The starting design was a 119-residue nanobody directed at a 3-hydroxyacyl-ACP dehydratase from Elusimicrobiaceae. Residues are numbered sequentially along each chain.

Target: MSLETALKNCFTGRRENRFLYLIPPGFPAFEGHFPGNPLLPAVCQTGLCADALSRQEGKPLEISAVARAKFMRPVLPGAQVQITLTPRPDGKTLCELADPISGQKFSQIIVQVKERV

Starting nanobody: QVKLQESGGGLVQPGESLTLSCAVSVRLNSDYAMGWYRQAPGKQREMVASILSNGGIFYLDSVKGRFTVSRDNTKNTVKLQMNSLKPEDTAIYYCNAFYFEDDVVRNYWGQGTQVTVSS

The predicted pose of the binder on its target:
Amino acid sequence: MSLETALKNCFTGRRENRFLYLIPPGFPAFEGHFPGNPLLPAVCQTGLCADALSRQEGKPLEISAVARAKFMRPVLPGAQVQITLTPRPDGKTLCELADPISGQKFSQIIVQVKERV
Amino acid sequence: QVKLQESGGGLVQPGESLTLSCAVSVRLNSDYAMGWYRQAPGKQREMVASILSNGGIFYLDSVKGRFTVSRDNTKNTVKLQMNSLKPEDTAIYYCNAFYFEDDVVRNYWGQGTQVTVSS
């Protein structure tokens, strides 16, 4: 199973520009990242952003650039994650990952995407 | 308000089986991510099994092949079949519902049911 498919399988709900994911303890990317302190890698977080954008636009999208990324709190095994997508004037998208209940931010990632051919 | 009521816990011997049931106070539909979590003394609560709104099912690695989660939307229940129980499965087991209720994300928990596997 590809990492992209594994990320898509974590999706569990949408309301307008907000997308819910559940990151299982056995998610493949936790292996080796890091021993004794498993954290969801940055590439998986940008992958979730691409998945959320693909669902919003109704077509397969992939990351073409990450303009900026800020990681405030780790995404741990079993985490509940809300992604909020906000369009920017420059055509990029602000992707905010947060705990959907507490509102505490995991990351803020500004991405540019392109259609996957 | 959604209320979750667990039942089916108890004291069993290693290798025995239990079925946990979670009664949901509202009509259960596919929009809900439903799951079972457990917390052993001195440990953090951990996800044991979940059924996502898309029908995907996740299991904790240590219970794969022994536990089966299912939901019956017509009976408003979520079940956890626990086979080949081991002492390390001893914990309080909680039912969880995670979903959008209108524009608000809700994370509902039951009160828990104790499972004790003696040696």

The nanobody's CDR3 lay across the target's strands, with Phe98, Phe100 and Val105 all touching target Leu20, and Asp103 forming a salt bridge to target Arg15. CDR2 met the target around Cys10, Thr12 and Pro24, while framework Met47 rested on target Leu22 and Pro25. All structures and outcomes here were computed, not measured, with each design judged at its predicted interface.

Mutated residues always belong to the nanobody, and the residues they contact belong to the target.

## Trial 1

Asp31 to Ile, Phe98 to Tyr and Asn107 to Gly were tried together. Asp31 had grazed Thr12, Phe98 had sat against Thr12, Leu20, Gln80 and Pro100, and Asn107 had hydrogen-bonded to Gln80 and touched Ile101. Once these were introduced, the nanobody became a much weaker predicted binder. With no reliable pose, no single mutation could be blamed.

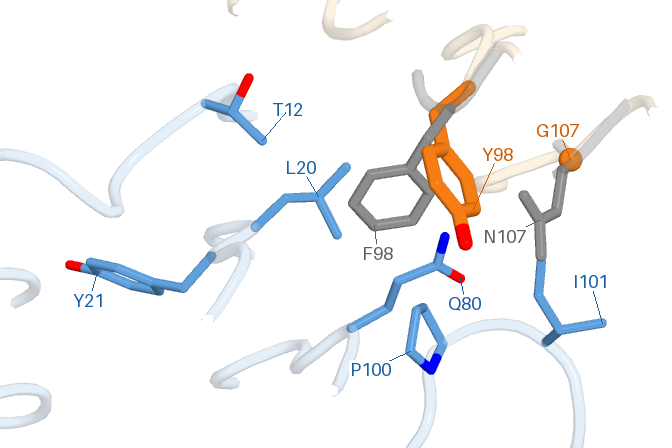
Phe98 to Tyr and Asn107 to Gly near target Leu20 and Gln80, with old side chains gray, new ones orange and target residues blue. Each close-up shows one of several predicted models, with close polar atoms joined by dashes; the description keeps to bonds found in a majority of the models.

## Trial 2

Phe100 to Trp enlarged a ring lying against Gly13, Arg14, Arg15, Arg18 and Leu20. The variant looked like a far worse binder than the start in the prediction. It could not be placed confidently, perhaps because this loop accommodated the larger ring poorly.

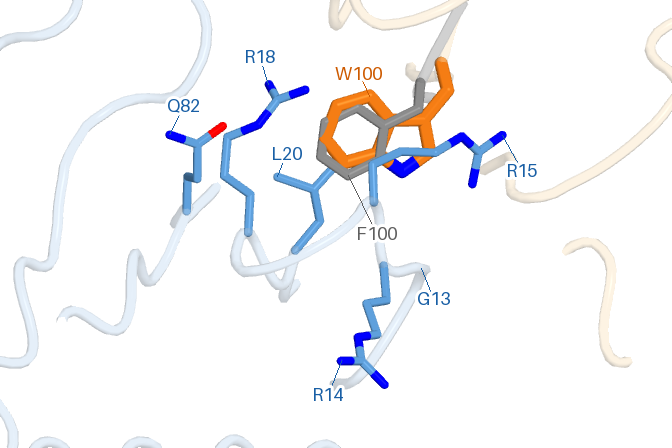
Phe100 to Trp beside target Arg15, Arg18 and Leu20.

## Trial 3

Tyr99 to Gly removed a CDR3 side chain that only brushed Leu20. Due to this mutation, the predicted interaction was reinforced, and the variant became the best design so far. Gly99 also just brushed Leu20, but the salt bridge to Arg15 passed from Asp103 to Asp31. Glycine's flexibility may have let the loop settle better.

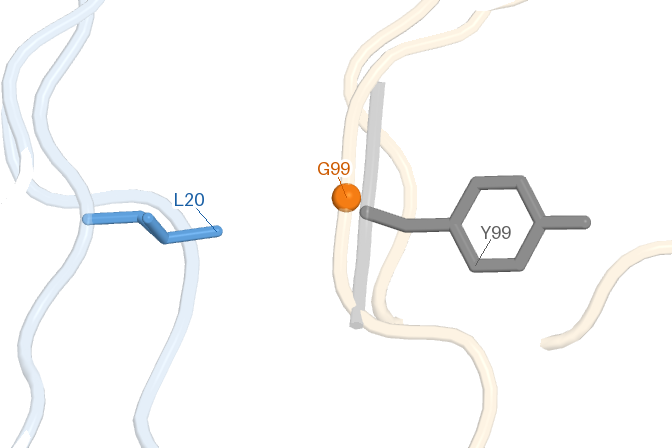
Tyr99 to Gly near target Leu20.

## Trial 4

Phe100 to Trp was repeated with Gly99 present, the old ring still covering Gly13 to Arg15, Arg18 and Leu20. Carrying it, the nanobody was expected to attach less firmly than the best design so far. Tryptophan reached the same residues, while binder Leu52 lost touch with Thr12. The extra bulk apparently bought nothing here.

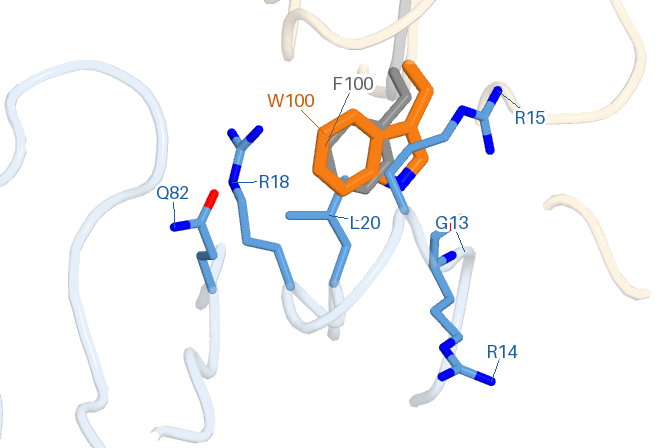
Phe100 to Trp near target Gly13, Arg14 and Arg15.

## Trial 5

Asp31 to Ile, Asp102 to Trp and Asn107 to His came next. Asp31 had paired with Arg15, Asp102 had a backbone hydrogen bond to it, and Asn107 had met Gln80 and Ile101. The variant showed sharply reduced predicted binding and no dependable pose. Removing acidic groups near an arginine may have contributed.

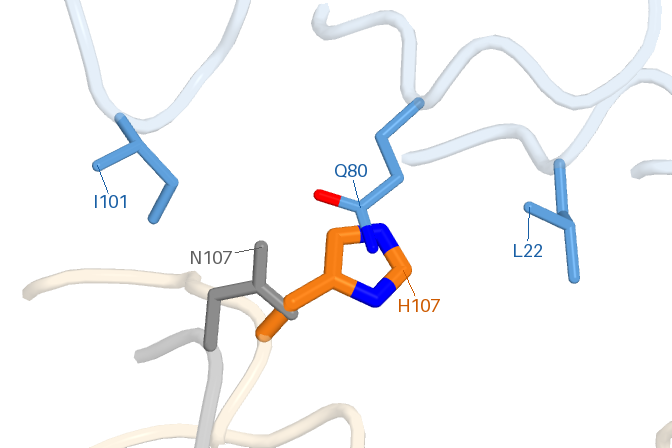
Asn107 to His near target Gln80 and Ile101.

## Trial 6

Ser53 to Ile, Phe58 to Tyr and Val105 to Pro were combined. Ser53 had hydrogen-bonded to Thr12, Phe58 had touched Cys10 and Pro24, and Val105 had touched Leu20, Pro100 and Ile101. Once they were introduced, the nanobody became a tighter predicted binder, and all were carried forward.

Ile53 leaned on Thr12 without hydrogen bonds, Tyr58 lay against Pro24 and Phe27, and Pro105 kept Leu20 and Pro100. Binder Asn54 moved its hydrogen bond from Phe11 to Asn9, and Asp103 took Arg15 back from Asp31. Better nonpolar packing or a stiffer CDR3 could explain the gain, but no mutation was isolated.

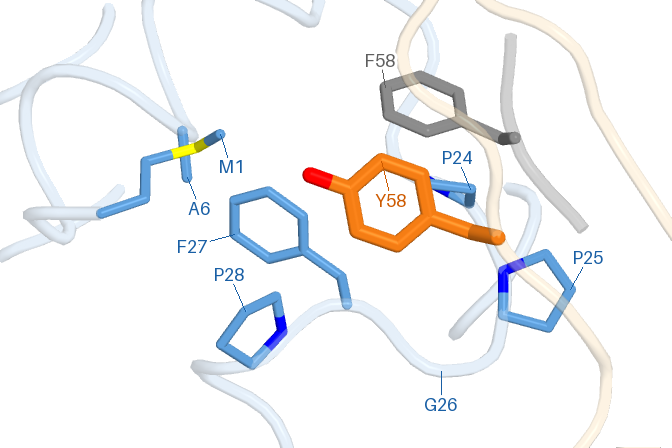
Phe58 to Tyr beside target Pro24 and Phe27.

## Trial 7

Asn54 to Tyr, Tyr58 to Leu and Asp103 to Phe replaced residues that engaged Asn9, Pro24 and Phe27, and Arg15 and Arg18, respectively. The modelled variant looked like a much worse binder than the best design so far. Tyr54 shifted to Phe11, Leu58 kept only Pro24, and Phe103 held the backbone bond to Arg18 but could not form a salt bridge. Asp31's return to Arg15 apparently did not offset these losses.

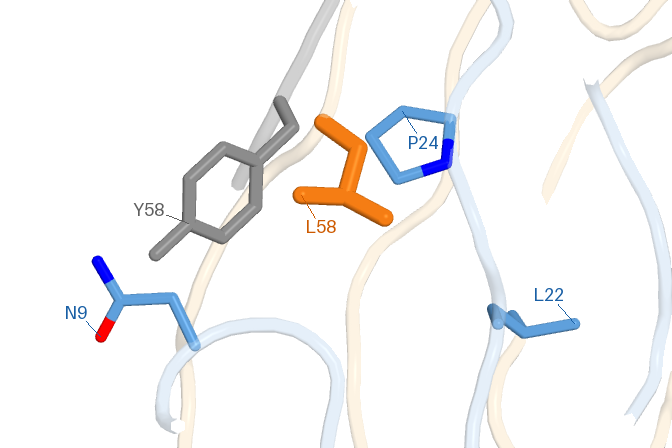
Tyr58 to Leu near target Pro24.

## Trial 8

The mutations were Leu52 to Asp, Asn54 to Leu and Asn107 to Lys. Leu52 had rested on Cys10 and Leu22, and the asparagines had bonded to Asn9 and Gln80. The predicted interaction was severely undermined, leaving no trustworthy pose. Burying a charge against a nonpolar patch is one plausible cause.

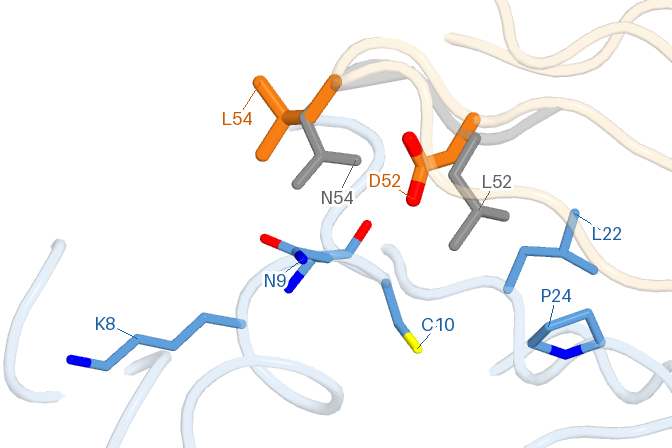
Leu52 to Asp and Asn54 to Leu near target Asn9, Cys10 and Leu22.

## Trial 9

Tyr58 to Phe, Phe98 to Tyr and Gly99 to Asn altered the ring on Pro24 and Phe27, the ring around Leu20 and Gln80, and its barely contacting neighbour. Carrying them, the nanobody was predicted to attach far less firmly, with no clear pose. Tyr98 had also featured in trial 1, so its hydroxyl may fit poorly, though it was never tested alone.

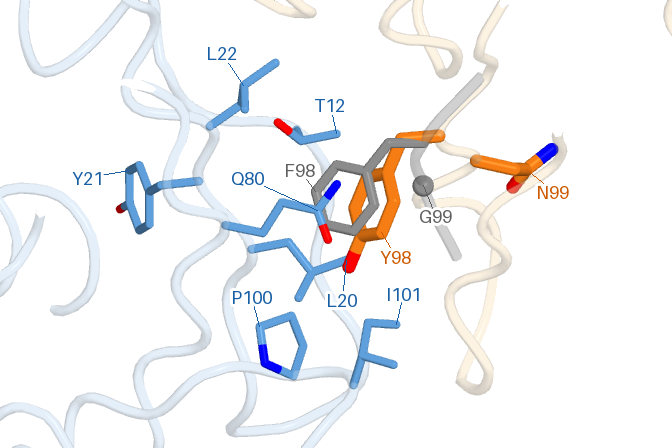
Phe98 to Tyr and Gly99 to Asn near target Thr12 and Leu20.

## Trial 10

Asp102 to Gly changed a residue that by now had no consistent target contact. The variant showed essentially unchanged predicted binding and was not kept. Gly102 made a backbone hydrogen bond to Arg15, which needs no side chain, suggesting the aspartate was dispensable.

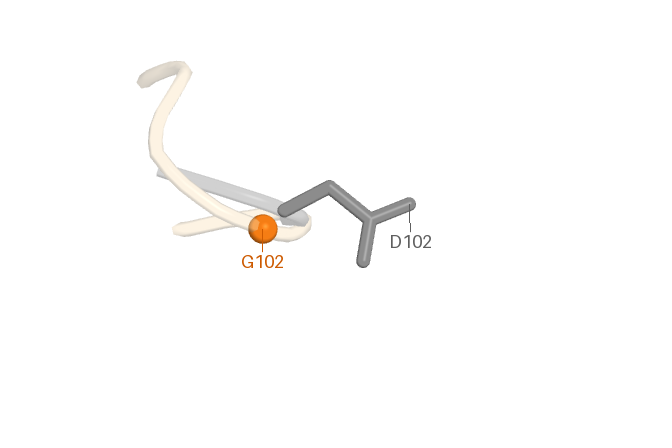
Asp102 to Gly, with no target residue close enough to draw.

## Trial 11

Leu52 to Phe, Ile53 to Leu and Asn54 to Tyr reworked the CDR2 stretch on Cys10, Leu22, Thr12 and Asn9. Once these were in place, the nanobody became a far weaker predicted binder. Phe52 added Pro24, and both Leu53 and Tyr54 reached Phe11, but the Asn9 hydrogen bond disappeared and Tyr58 left Phe27. The bulkier loop may have displaced more useful contacts.

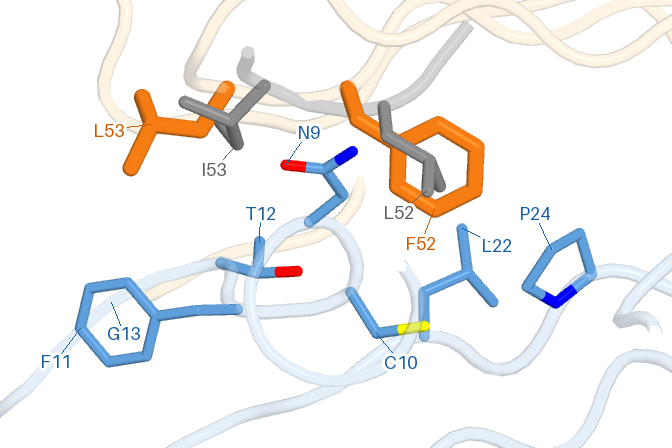
Leu52 to Phe and Ile53 to Leu near target Cys10, Phe11 and Thr12.

## Trial 12

Gly99 to Ser, Asp103 to Gly and Asn107 to Arg were tried together. Gly99 had skimmed Thr12 and Leu20, Asp103 had held Arg15 and Arg18, and Asn107 had bonded to Gln80. In the prediction, this looked like a far worse binder than the best design so far. No convincing pose emerged, possibly because polar anchors were lost.

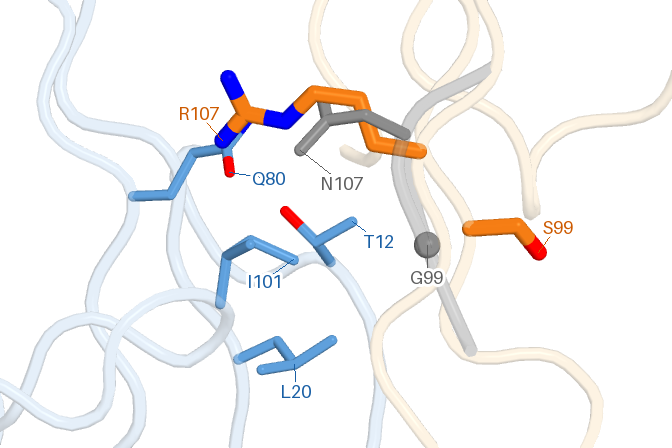
Asn107 to Arg and Gly99 to Ser near target Gln80 and Leu20.

## Trial 13

Leu52 to Phe, Asn54 to Arg and Pro105 to Trp enlarged the residues on Cys10 and Leu22, on Asn9, and on Leu20 and Pro100. Due to these mutations, the computed interaction was greatly undermined. No pose was credible, and crowding at either loop could have been responsible.

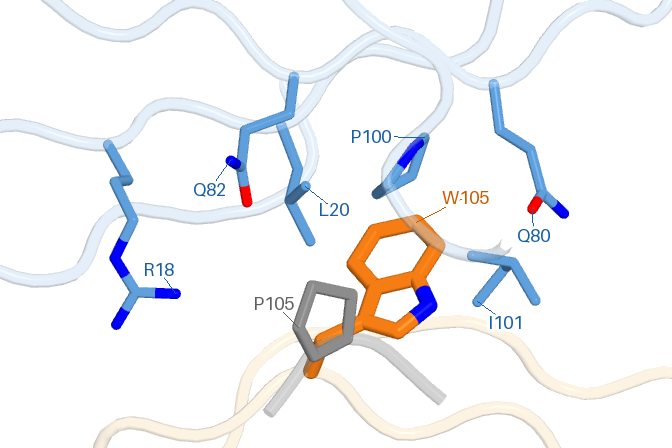
Pro105 to Trp near target Leu20 and Pro100.

## Trial 14

Pro105 to Trp was then tried alone, replacing the small ring against Leu20 and Pro100. Carrying it, the nanobody was expected to attach much less firmly, again without a reliable pose. This mutation was therefore sufficient for a large loss. Since valine and proline both fitted, the site probably needs a compact side chain.

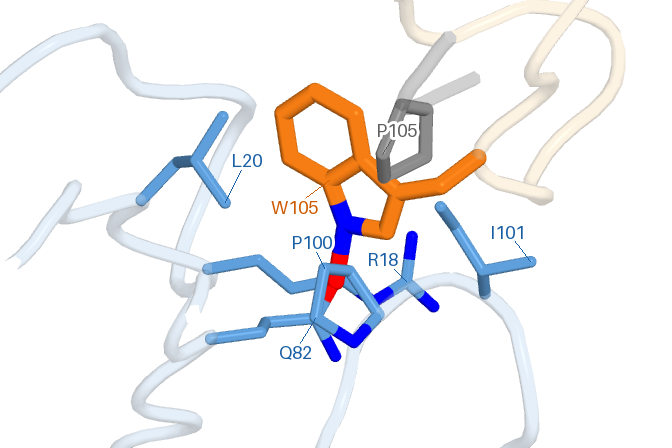
Pro105 to Trp beside target Leu20, Pro100 and Ile101.

## Trial 15

Ile53 to Gln, Tyr59 to Phe and Phe100 to Trp were combined. Ile53 had touched Thr12, Tyr59 had grazed Pro25 and Gly26, and Phe100 had occupied its patch between Gly13 and Leu20. The variant showed about the same predicted binding and was set aside. Gln53 and Trp100 gained hydrogen bonds to the backbones of Thr12 and Gly13, respectively, while Phe59 stayed peripheral. The contacts did not explain the lack of gain.

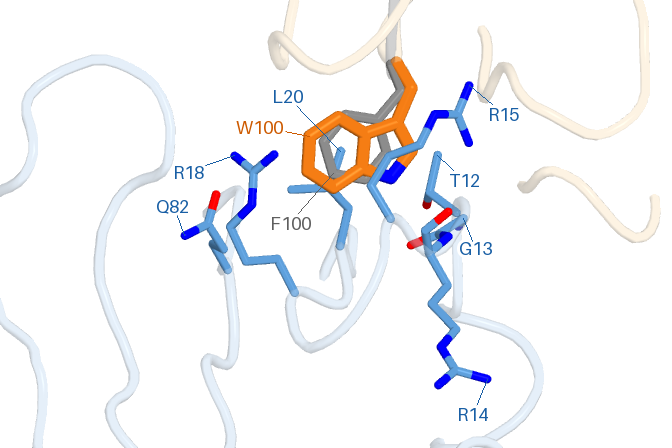
Phe100 to Trp near target Thr12, Gly13 and Arg15.

## Trial 16

Asn54 to Ser, Phe100 to Trp and Glu101 to Asp followed. Asn54 had bonded to Asn9, Phe100 had covered the same patch, and Glu101 had no lasting contact. Once they were introduced, the nanobody became a tighter predicted binder and the best design so far.

Ser54 hydrogen-bonded to the Asn9 backbone and Trp100 to the Gly13 backbone, Met47 gained Pro24, and Asp101 stayed unengaged. Tryptophan's ring NH offers a bond that phenylalanine cannot, but the earlier trials suggest its value depends on the surrounding residues, and it cannot take sole credit.

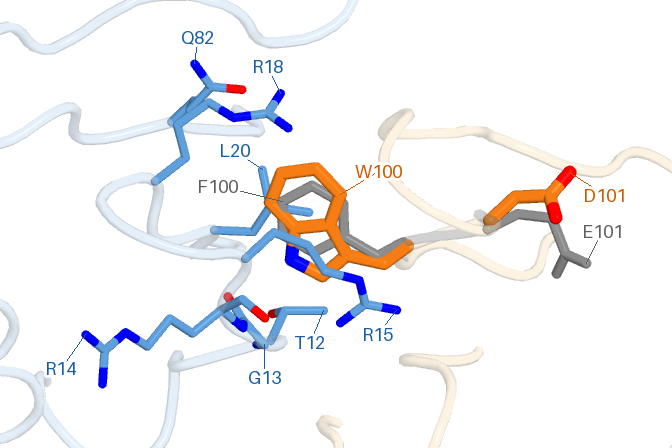
Phe100 to Trp and Glu101 to Asp near target Gly13, Arg15 and Arg18.

## Trial 17

Gly99 to Arg, Pro105 to Tyr and Asn107 to Asp changed CDR3 residues that skimmed Thr12 and Leu20, rested on Leu20 and Pro100, and bonded to Gln80. The modelled variant looked like a much worse binder than the best design so far and had no settled pose. This fitted the suspected size limit at 105, though the other mutations may have contributed.

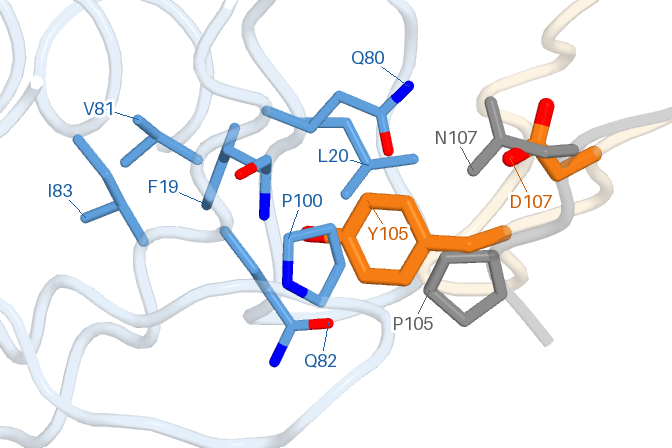
Pro105 to Tyr and Asn107 to Asp near target Leu20, Gln80 and Pro100.

## Trial 18

The mutations were Leu52 to Ala, Tyr58 to Trp and Trp100 to Phe. Leu52 had covered Cys10 and Leu22, Tyr58 had met Pro24 and Phe27, and Trp100 had bonded to Gly13. The predicted interaction was strongly undermined. Trp58 additionally reached Ala6, Gly26 and Pro28, but Ala52 only brushed Asn9, Ser54 lost Asn9, and the Gly13 bond vanished. Wider contact at the edge apparently could not replace these.

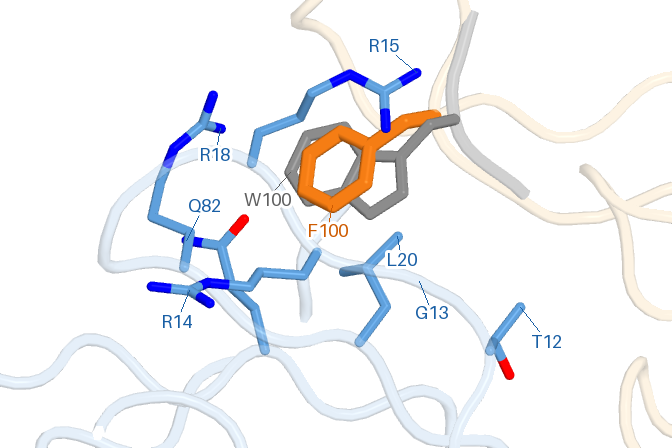
Trp100 to Phe near target Gly13, Arg15 and Leu20.

## The final design and what the target favors

The best design overall came from trial 16, with a confidently modelled interface and far better predicted binding than the start. It carried Ser53 to Ile, Asn54 to Ser, Phe58 to Tyr, Tyr99 to Gly, Phe100 to Trp, Glu101 to Asp and Val105 to Pro.

Final nanobody: QVKLQESGGGLVQPGESLTLSCAVSVRLNSDYAMGWYRQAPGKQREMVASILISGGIYYLDSVKGRFTVSRDNTKNTVKLQMNSLKPEDTAIYYCNAFGWDDDVPRNYWGQGTQVTVSS

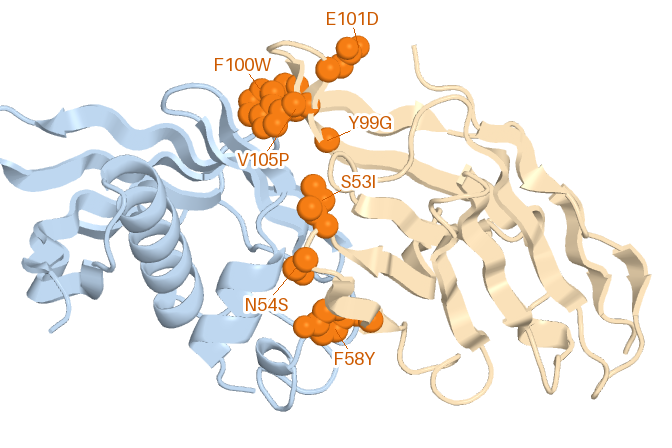
The final complex, with the target pale blue, the nanobody pale orange and mutated side chains as orange spheres.

The predictions favor nonpolar cover for target Leu20, supplied by binder Phe98, an aromatic ring at 100 and a compact residue at 105, with glycine at 99. Tryptophan suited 100 only in designs where it bonded to target Gly13. On the CDR2 side, they favor leucine at 52 against target Cys10 and Leu22, isoleucine at 53 on Thr12, a small polar residue at 54 for Asn9, and tyrosine at 58 against Pro24 and Phe27, with Met47 alongside.

They also favor keeping binder Asp103 near target Arg15 and Arg18, and Asn107 on target Gln80, while the side chain at 102 mattered little. The clearest thing to avoid is a bulky aromatic at 105. Large residues at 54, tyrosine at 98 and replacements at 52, 103 or 107 also accompanied large predicted losses, but only in combinations, so those cautions are less certain.